Minibinder design against ribonuclease VapC

The target was ribonuclease VapC from Brevundimonas.

Target sequence: MKAIIDSSVVIKWFVKEDGADESLDLRFQPLAAPDLLLVECANVFWKKVRRQEYQADDAVLALGAIERANISLSPAYGLASRAFDIGRALDHAVYDCFYLALAERLSLPLITADAKLMSKATLERTSVRVLNLSNWKTVLDAD

Starting binder sequence: MELEEEVKALLERLGSFDDEDDWFLKRGRKMARKLLKALKASGDEESEEGIQIYRDVLAFAEFVMERAEKRSQ

The two are predicted to dock like this:
Amino acid sequence: MKAIIDSSVVIKWFVKEDGADESLDLRFQPLAAPDLLLVECANVFWKKVRRQEYQADDAVLALGAIERANISLSPAYGLASRAFDIGRALDHAVYDCFYLALAERLSLPLITADAKLMSKATLERTSVRVLNLSNWKTVLDAD
Amino acid sequence: MELEEEVKALLERLGSFDDEDDWFLKRGRKMARKLLKALKASGDEESEEGIQIYRDVLAFAEFVMERAEKRSQ
């Protein structure tokens, strides 16, 4: 298992956004996430369709592809207490801290495109290595 | 290997669509080409986990095919 990923990364496989090319190579790696990933992706596509930034039919196909993707999903229910503690320490939404809690449990880096999460994780010097999607391959290849 | 031939066939099918400005087609073709290169580099010695990852990458290119067929005239 290579890394934990969040919805900010997964969405870029299906949406033309900054970081889309960097996310492409990441699909060739063994990846994990909490099962909340599917919930977050559904919500992101729902918002994009409401804002007329994405076609509803394309969103349905993309969500189907995410459900079929070989991402190792872990139940979120075992992570809530730790995610809460991390969220208090970072002053950050607990929802995102489930990804940090899983990364900590599995001793894996988290790869994200979320600038707020990156900034807070770096500032607080969390036990979890948090990598920017923009340079994940260069950083991990240096290991 | 059987997976390599599947990727070649998919790449030919993706190439039959004539929409050069379609980002999804461009992305699917790019993914299929990278997958083919990875398969050629690994040969027959890829682990079961590695083969499953390649199958997952192939499934993304199939999403592009499903979308393209749905939108075709």

All structures and binding outcomes described here came from computational prediction, and none was measured.

The first design, M31->Y, ranked about the same as the starting sequence, which remained the parent sequence. M31, in the binder's second helix, lay against target L24, R27 and F28. Tyrosine still reached L24 and R27 but no longer F28, so the larger ring was accommodated without any evident benefit.

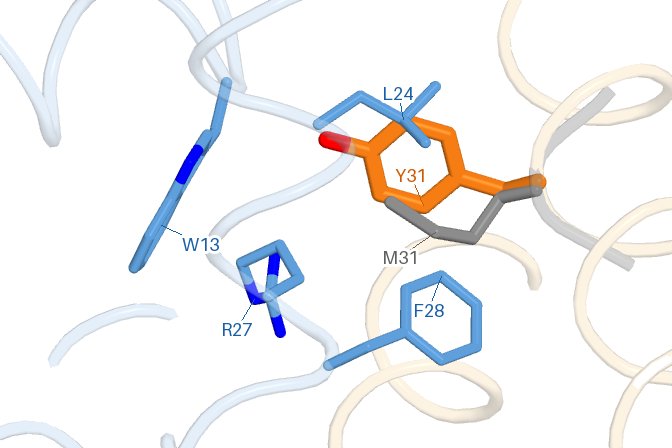
M31->Y is shown near target W13, L24, R27 and F28, with the old side chain in gray, the new one in orange and target residues in blue. Each close-up shows one of several predicted models, with close polar atoms joined by dashes; some don't hold up in repeat predictions, and the text doesn't count them.

R67->K, in the third helix, ranked worse than the parent sequence and was dropped. Like arginine, lysine lay against target D58 and formed a salt bridge with it. Elsewhere, binder D56 lost its salt bridge to target R27, and binder K70 lost its packing against target D57. Positive charge alone was apparently not enough here, perhaps because arginine's broader, flat end group holds a carboxylate in a better geometry.

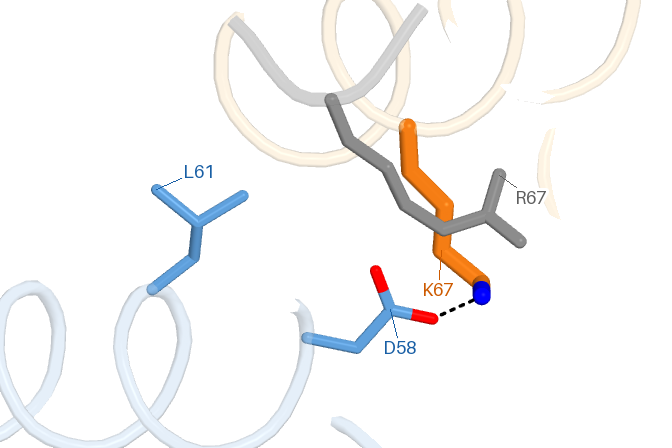
R67->K is shown with target D58 and L61.

For W23->Y + E49->R, the predicted effect was positive, and this design became the parent sequence. In the second helix, W23 had covered target F14, V15 and K16, whereas tyrosine touched only K16. In the third helix, E49 had only grazed target M1 and P30, while arginine made a hydrogen bond to the backbone of target F28. Binder F24 traded target Y54 for V15, binder A59 and E62 both engaged target R68, and binder R27 lost its hydrogen bonds to the backbone of target K12 and W13. The interface seemed to have resettled, and neither replacement could be credited separately.

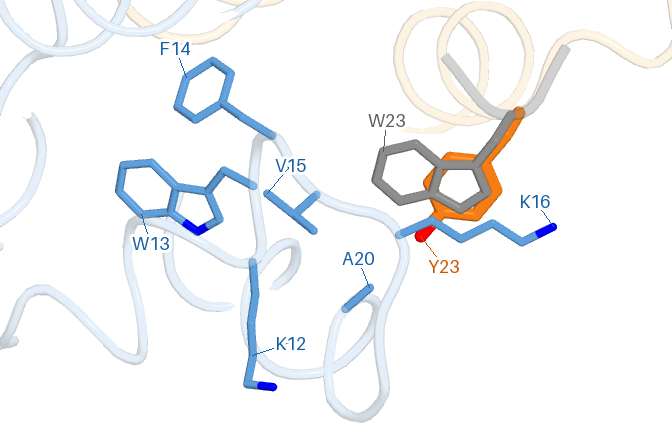
W23->Y is shown beside target F14, V15, K16 and their neighbors.

I53->T left the ranking essentially unchanged and was not kept. Both side chains rested on target F28 from the third helix. Threonine is branched like isoleucine and retains a methyl group, which may have been enough to maintain contact with the ring.

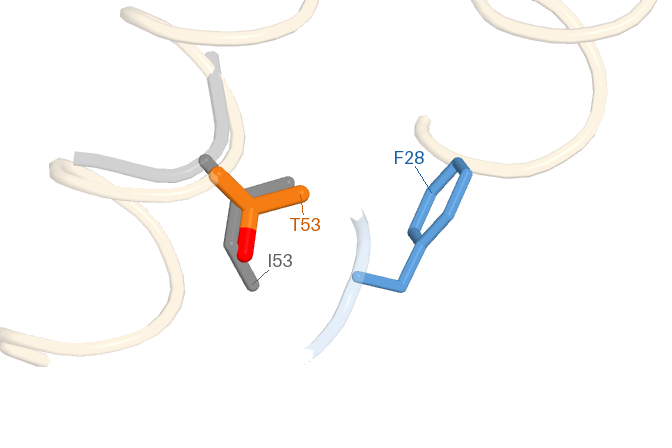
I53->T is shown next to target F28.

R27->E + R49->Y also ranked level with the parent sequence, which stayed in place. Binder R27, in the second helix, had formed a salt bridge with target D21, hydrogen bonded to the backbone of A20 and lain against A20 and L24. Glutamate made no lasting contact with the target. Y49 preserved the hydrogen bond to the target F28 backbone, while binder Y23 and D56 found new ones to the backbone of target E17 and N70. Either these gains offset the losses, or the contacts of binder R27 mattered less than they appeared to.

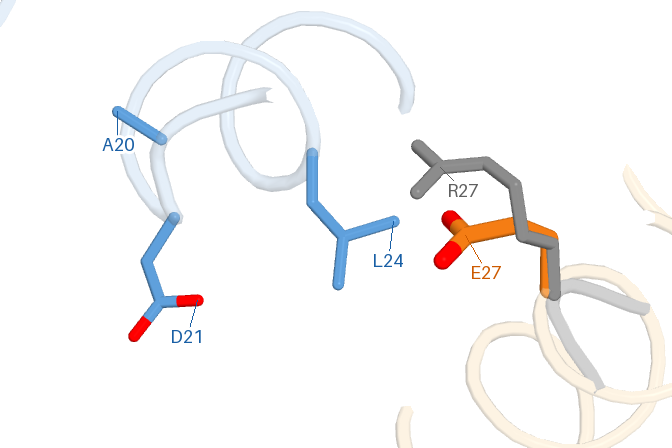
R27->E is shown with target A20, D21 and L24.

M31->K + L35->A was predicted to bind more weakly than the parent sequence and was discarded. Of methionine's partners, lysine kept its packing only with target L24, and it brought a positive charge close to target R27. A35, further along the second helix, still touched target F28 as leucine had, but binder R49 lost its hydrogen bond to that residue's backbone. Charge repulsion and thinner nonpolar cover over F28 were both plausible causes.

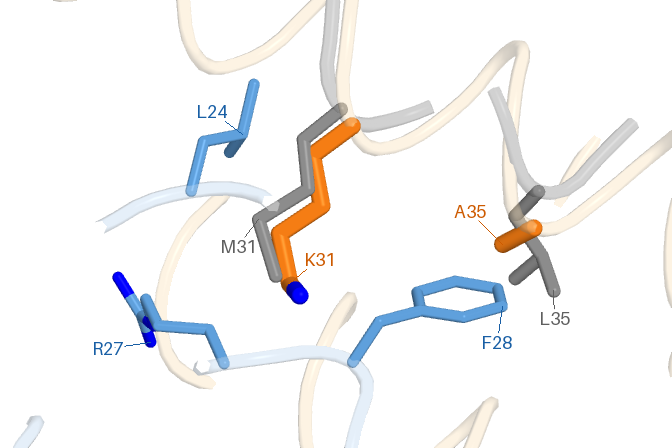
M31->K + L35->A is shown against target L24, R27 and F28.

F24->E + Q52->Y ranked far worse, so the parent sequence was retained. F24, in the second helix, had sat on target F14 and V15, and Q52, in the third, had touched target N70. The new design could not be placed on the target with confidence, leaving no reliable contacts to compare. A carboxylate would be expected to suit the nonpolar F14 and V15 poorly, although Y52 may also have contributed.

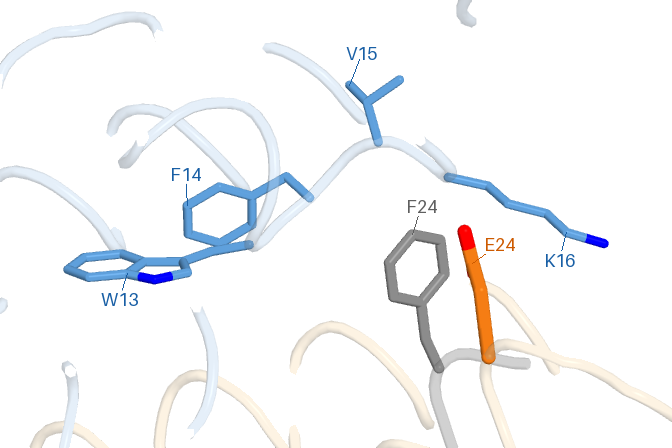
F24->E is shown near target W13, F14, V15 and K16.

The predicted effect of F24->Q + M31->G was strongly negative, and the pair was rejected. The binding mode was again too uncertain to interpret. The replacements removed the ring that had met target F14 and V15 and the side chain that had spanned target L24, R27 and F28. Glycine also tends to destabilize a helix, so lost packing, a weaker second helix or both could have been responsible.

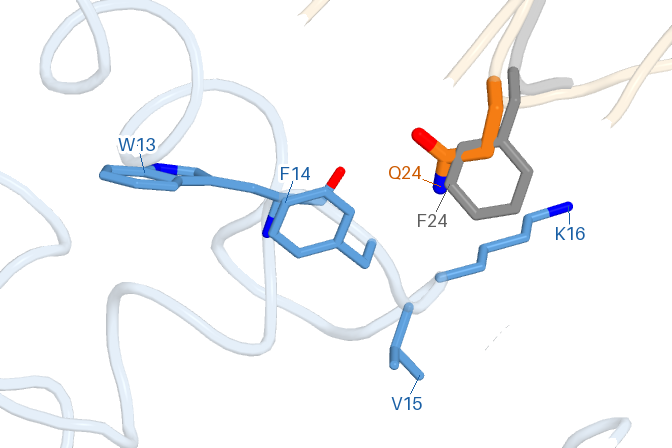
F24->Q is shown near target W13, F14, V15 and K16.

With D56->S, the binder was predicted to bind more tightly, and the replacement was carried into the parent sequence. D56, in the third helix, had formed a salt bridge with target R27 and touched A69. Serine instead hydrogen bonded to target R27 through both its backbone and its side chain. Binder F60 gained contact with target L24, while binder K30 lost its salt bridge to target D21. A small, neutral residue may have let the helix settle more snugly around the target arginine, outweighing the lost charge pairs.

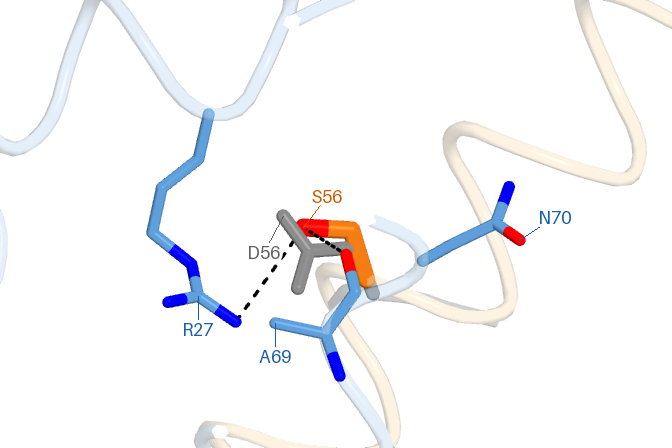
D56->S is shown with target R27, A69 and N70.

M31->L made no appreciable difference to the ranking and was not adopted. Leucine touched target L24 and F28 but gave up R27, and salt bridges appeared from binder K30 to target D21 and from binder K70 to target D57. Together with the tyrosine result, this suggested that position 31 accepted bulky, largely nonpolar side chains of different shapes.

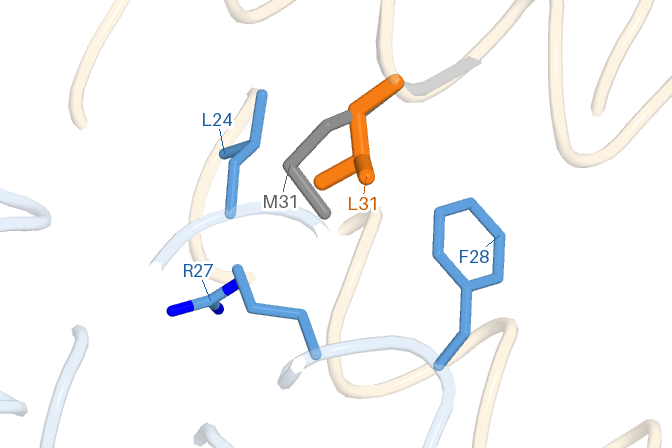
M31->L is shown against target L24, R27 and F28.

E66->M + R67->H ranked worse than the parent sequence and was set aside. In the third helix, M66 lay against target L61 just as glutamate had. H67, shorter than arginine and mostly uncharged, lost the salt bridge to target D58 and only brushed that residue. Binder R27 also lost contact with target A20. The missing salt bridge was a likely cause, though M66 was not tested alone.

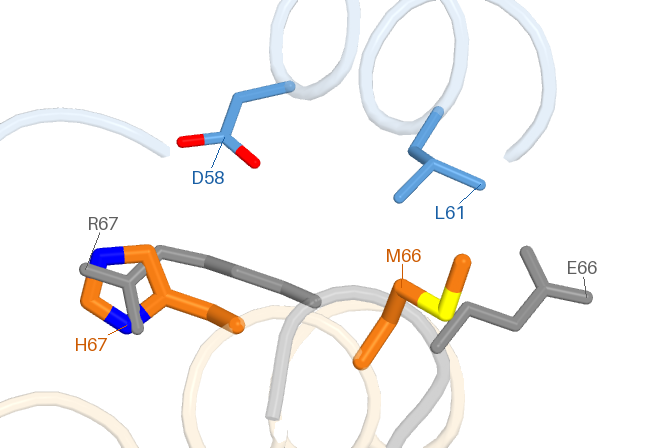
E66->M + R67->H is shown with target D58 and L61.

R67->N + K70->R was predicted to bind much more weakly, and the parent sequence stood. Asparagine offered target D58 a neutral hydrogen bond in place of arginine's packing and salt bridge. One helical turn along, K70 had touched target L61, whereas R70 lay against target D57 and formed salt bridges with D57 and D58. These new charge pairs did not rescue the design, consistent with a need for arginine at position 67 itself.

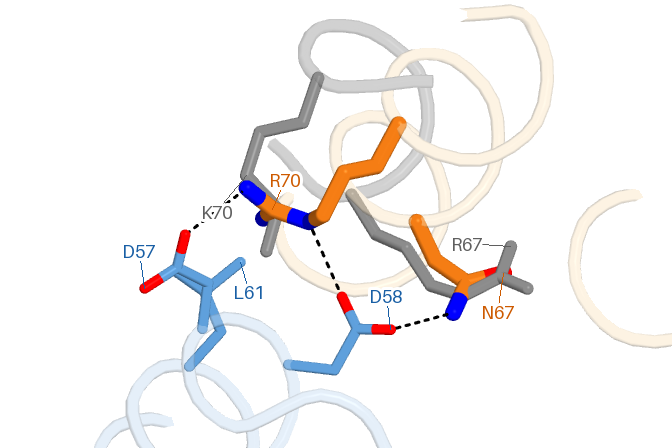
R67->N + K70->R is shown with target D57, D58 and L61.

A59->S ranked better and was taken forward as the new parent sequence. Serine kept alanine's contact with target R68 and added a hydrogen bond to target R27, the residue already held by binder S56 one turn earlier in the third helix. Binder K70 gained a salt bridge with target D57, while binder R27 let go of target A20. The hydroxyl probably helped by giving the target arginine another partner while adding little bulk.

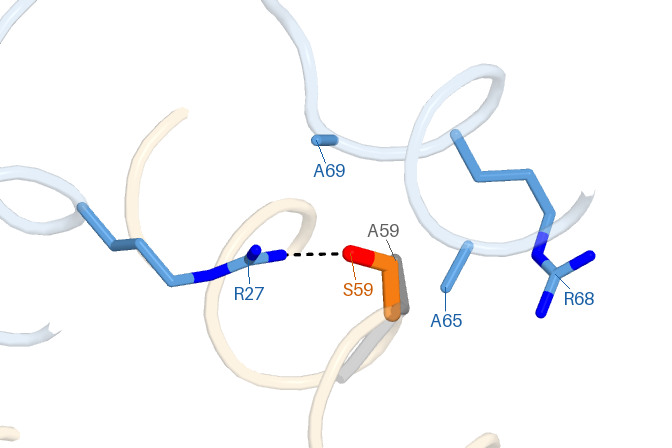
A59->S is shown among target R27, A65, R68 and A69.

L35->I + S59->P had a large negative predicted effect and was not retained. I35 touched target F28 as leucine had. P59 lay against target A65, R68 and A69 but could not make serine's hydrogen bond to target R27, and both binder M31 and S56 also lost contacts with that arginine. Proline lacks the backbone NH that a helix relies on, so it was the likelier cause, although the two replacements were not separated.

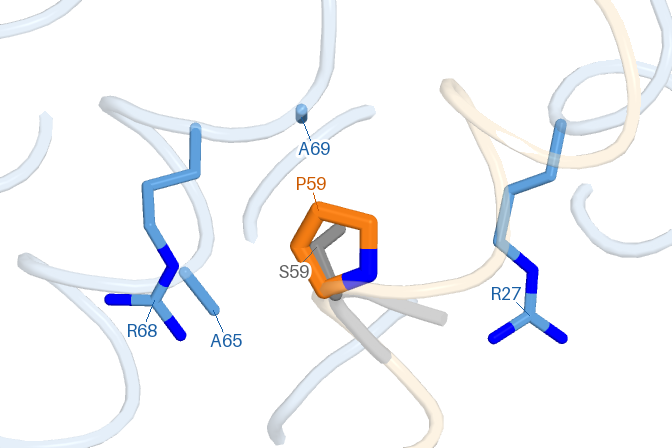
S59->P is shown among target R27, A65, R68 and A69.

F24->I + I53->S fell far below the parent sequence in the ranking and was dropped. I24 kept contact with target F14 but lost V15, and S53 scarcely reached target F28, where isoleucine had rested. Both nonpolar patches were thus less well covered. Every design lacking F24 had ranked far worse, which pointed to a need for the aromatic ring, but each had carried a second replacement as well.

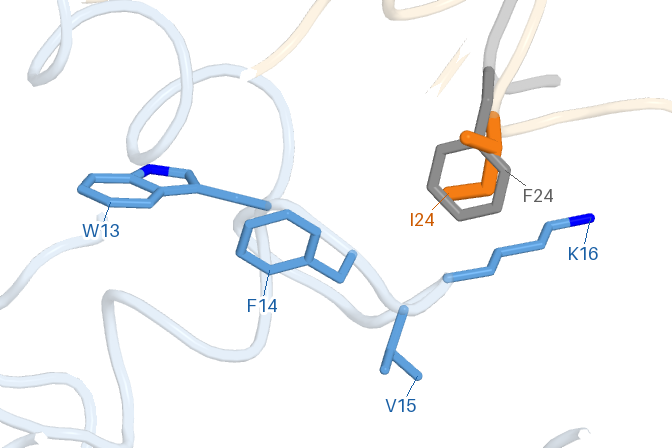
F24->I is shown near target W13, F14, V15 and K16.

For K70->R alone, the predicted effect was neutral, and the parent sequence was kept. K70 by then already formed salt bridges with target D57 and D58. Arginine preserved these and the packing against D57 but lost L61, so either basic residue seemed to serve. This also suggested that the large drop with R67->N + K70->R had come mainly from N67, though the parent sequence had since changed at position 59.

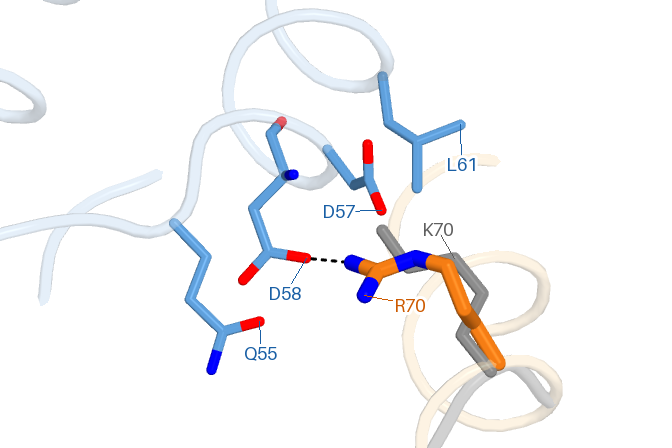
K70->R is shown with target Q55, D57, D58 and L61.

The best design overall carried W23->Y + E49->R + D56->S + A59->S. It ranked far better than the starting sequence, and its interface was predicted with confidence.

Final binder sequence: MELEEEVKALLERLGSFDDEDDYFLKRGRKMARKLLKALKASGDEESERGIQIYRSVLSFAEFVMERAEKRSQ

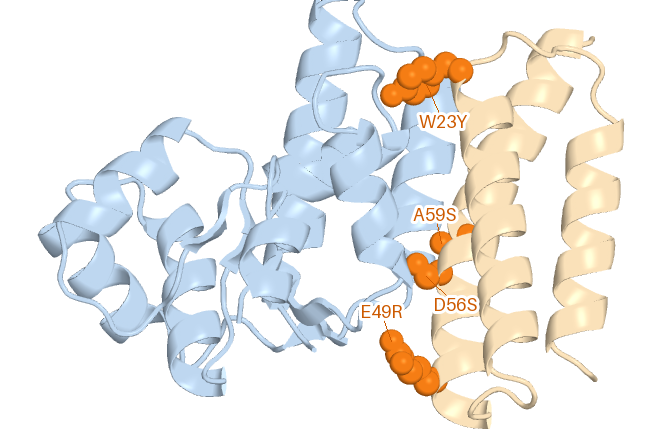
The whole final complex is shown with the target in pale blue, the binder in pale orange and the side chains that differ from the start as orange spheres.

For this target, the predictions favored nonpolar cover over the patches at F14/V15 and L24/F28. Binder F24 served the first, with F63 also reaching F14, and binder M31, L35, I53, V57 and F60 served the second. Position 31 tolerated leucine or tyrosine, and position 53 tolerated threonine. Y23, against target K16, and R49 were favored as a pair, although R49 was not among the final contacts.

Around target R27, the predictions favored small hydrogen-bonding side chains, with serine ranking above aspartate at binder position 56 and above alanine at 59. The acidic target residues D57 and D58 were met by binder R67, K70 and R71. Position 67 did best with arginine, even compared with lysine, while position 70 accepted either. Binder R27, K34 and E62 paired with target D21, D25 and R68 respectively, though binder R27 appeared replaceable.

The predictions argued against replacing binder R67 or F24, putting lysine or glycine at position 31, and putting proline at position 59. Except for R67->K, these warnings came from paired replacements, so their attribution to single positions remained an inference.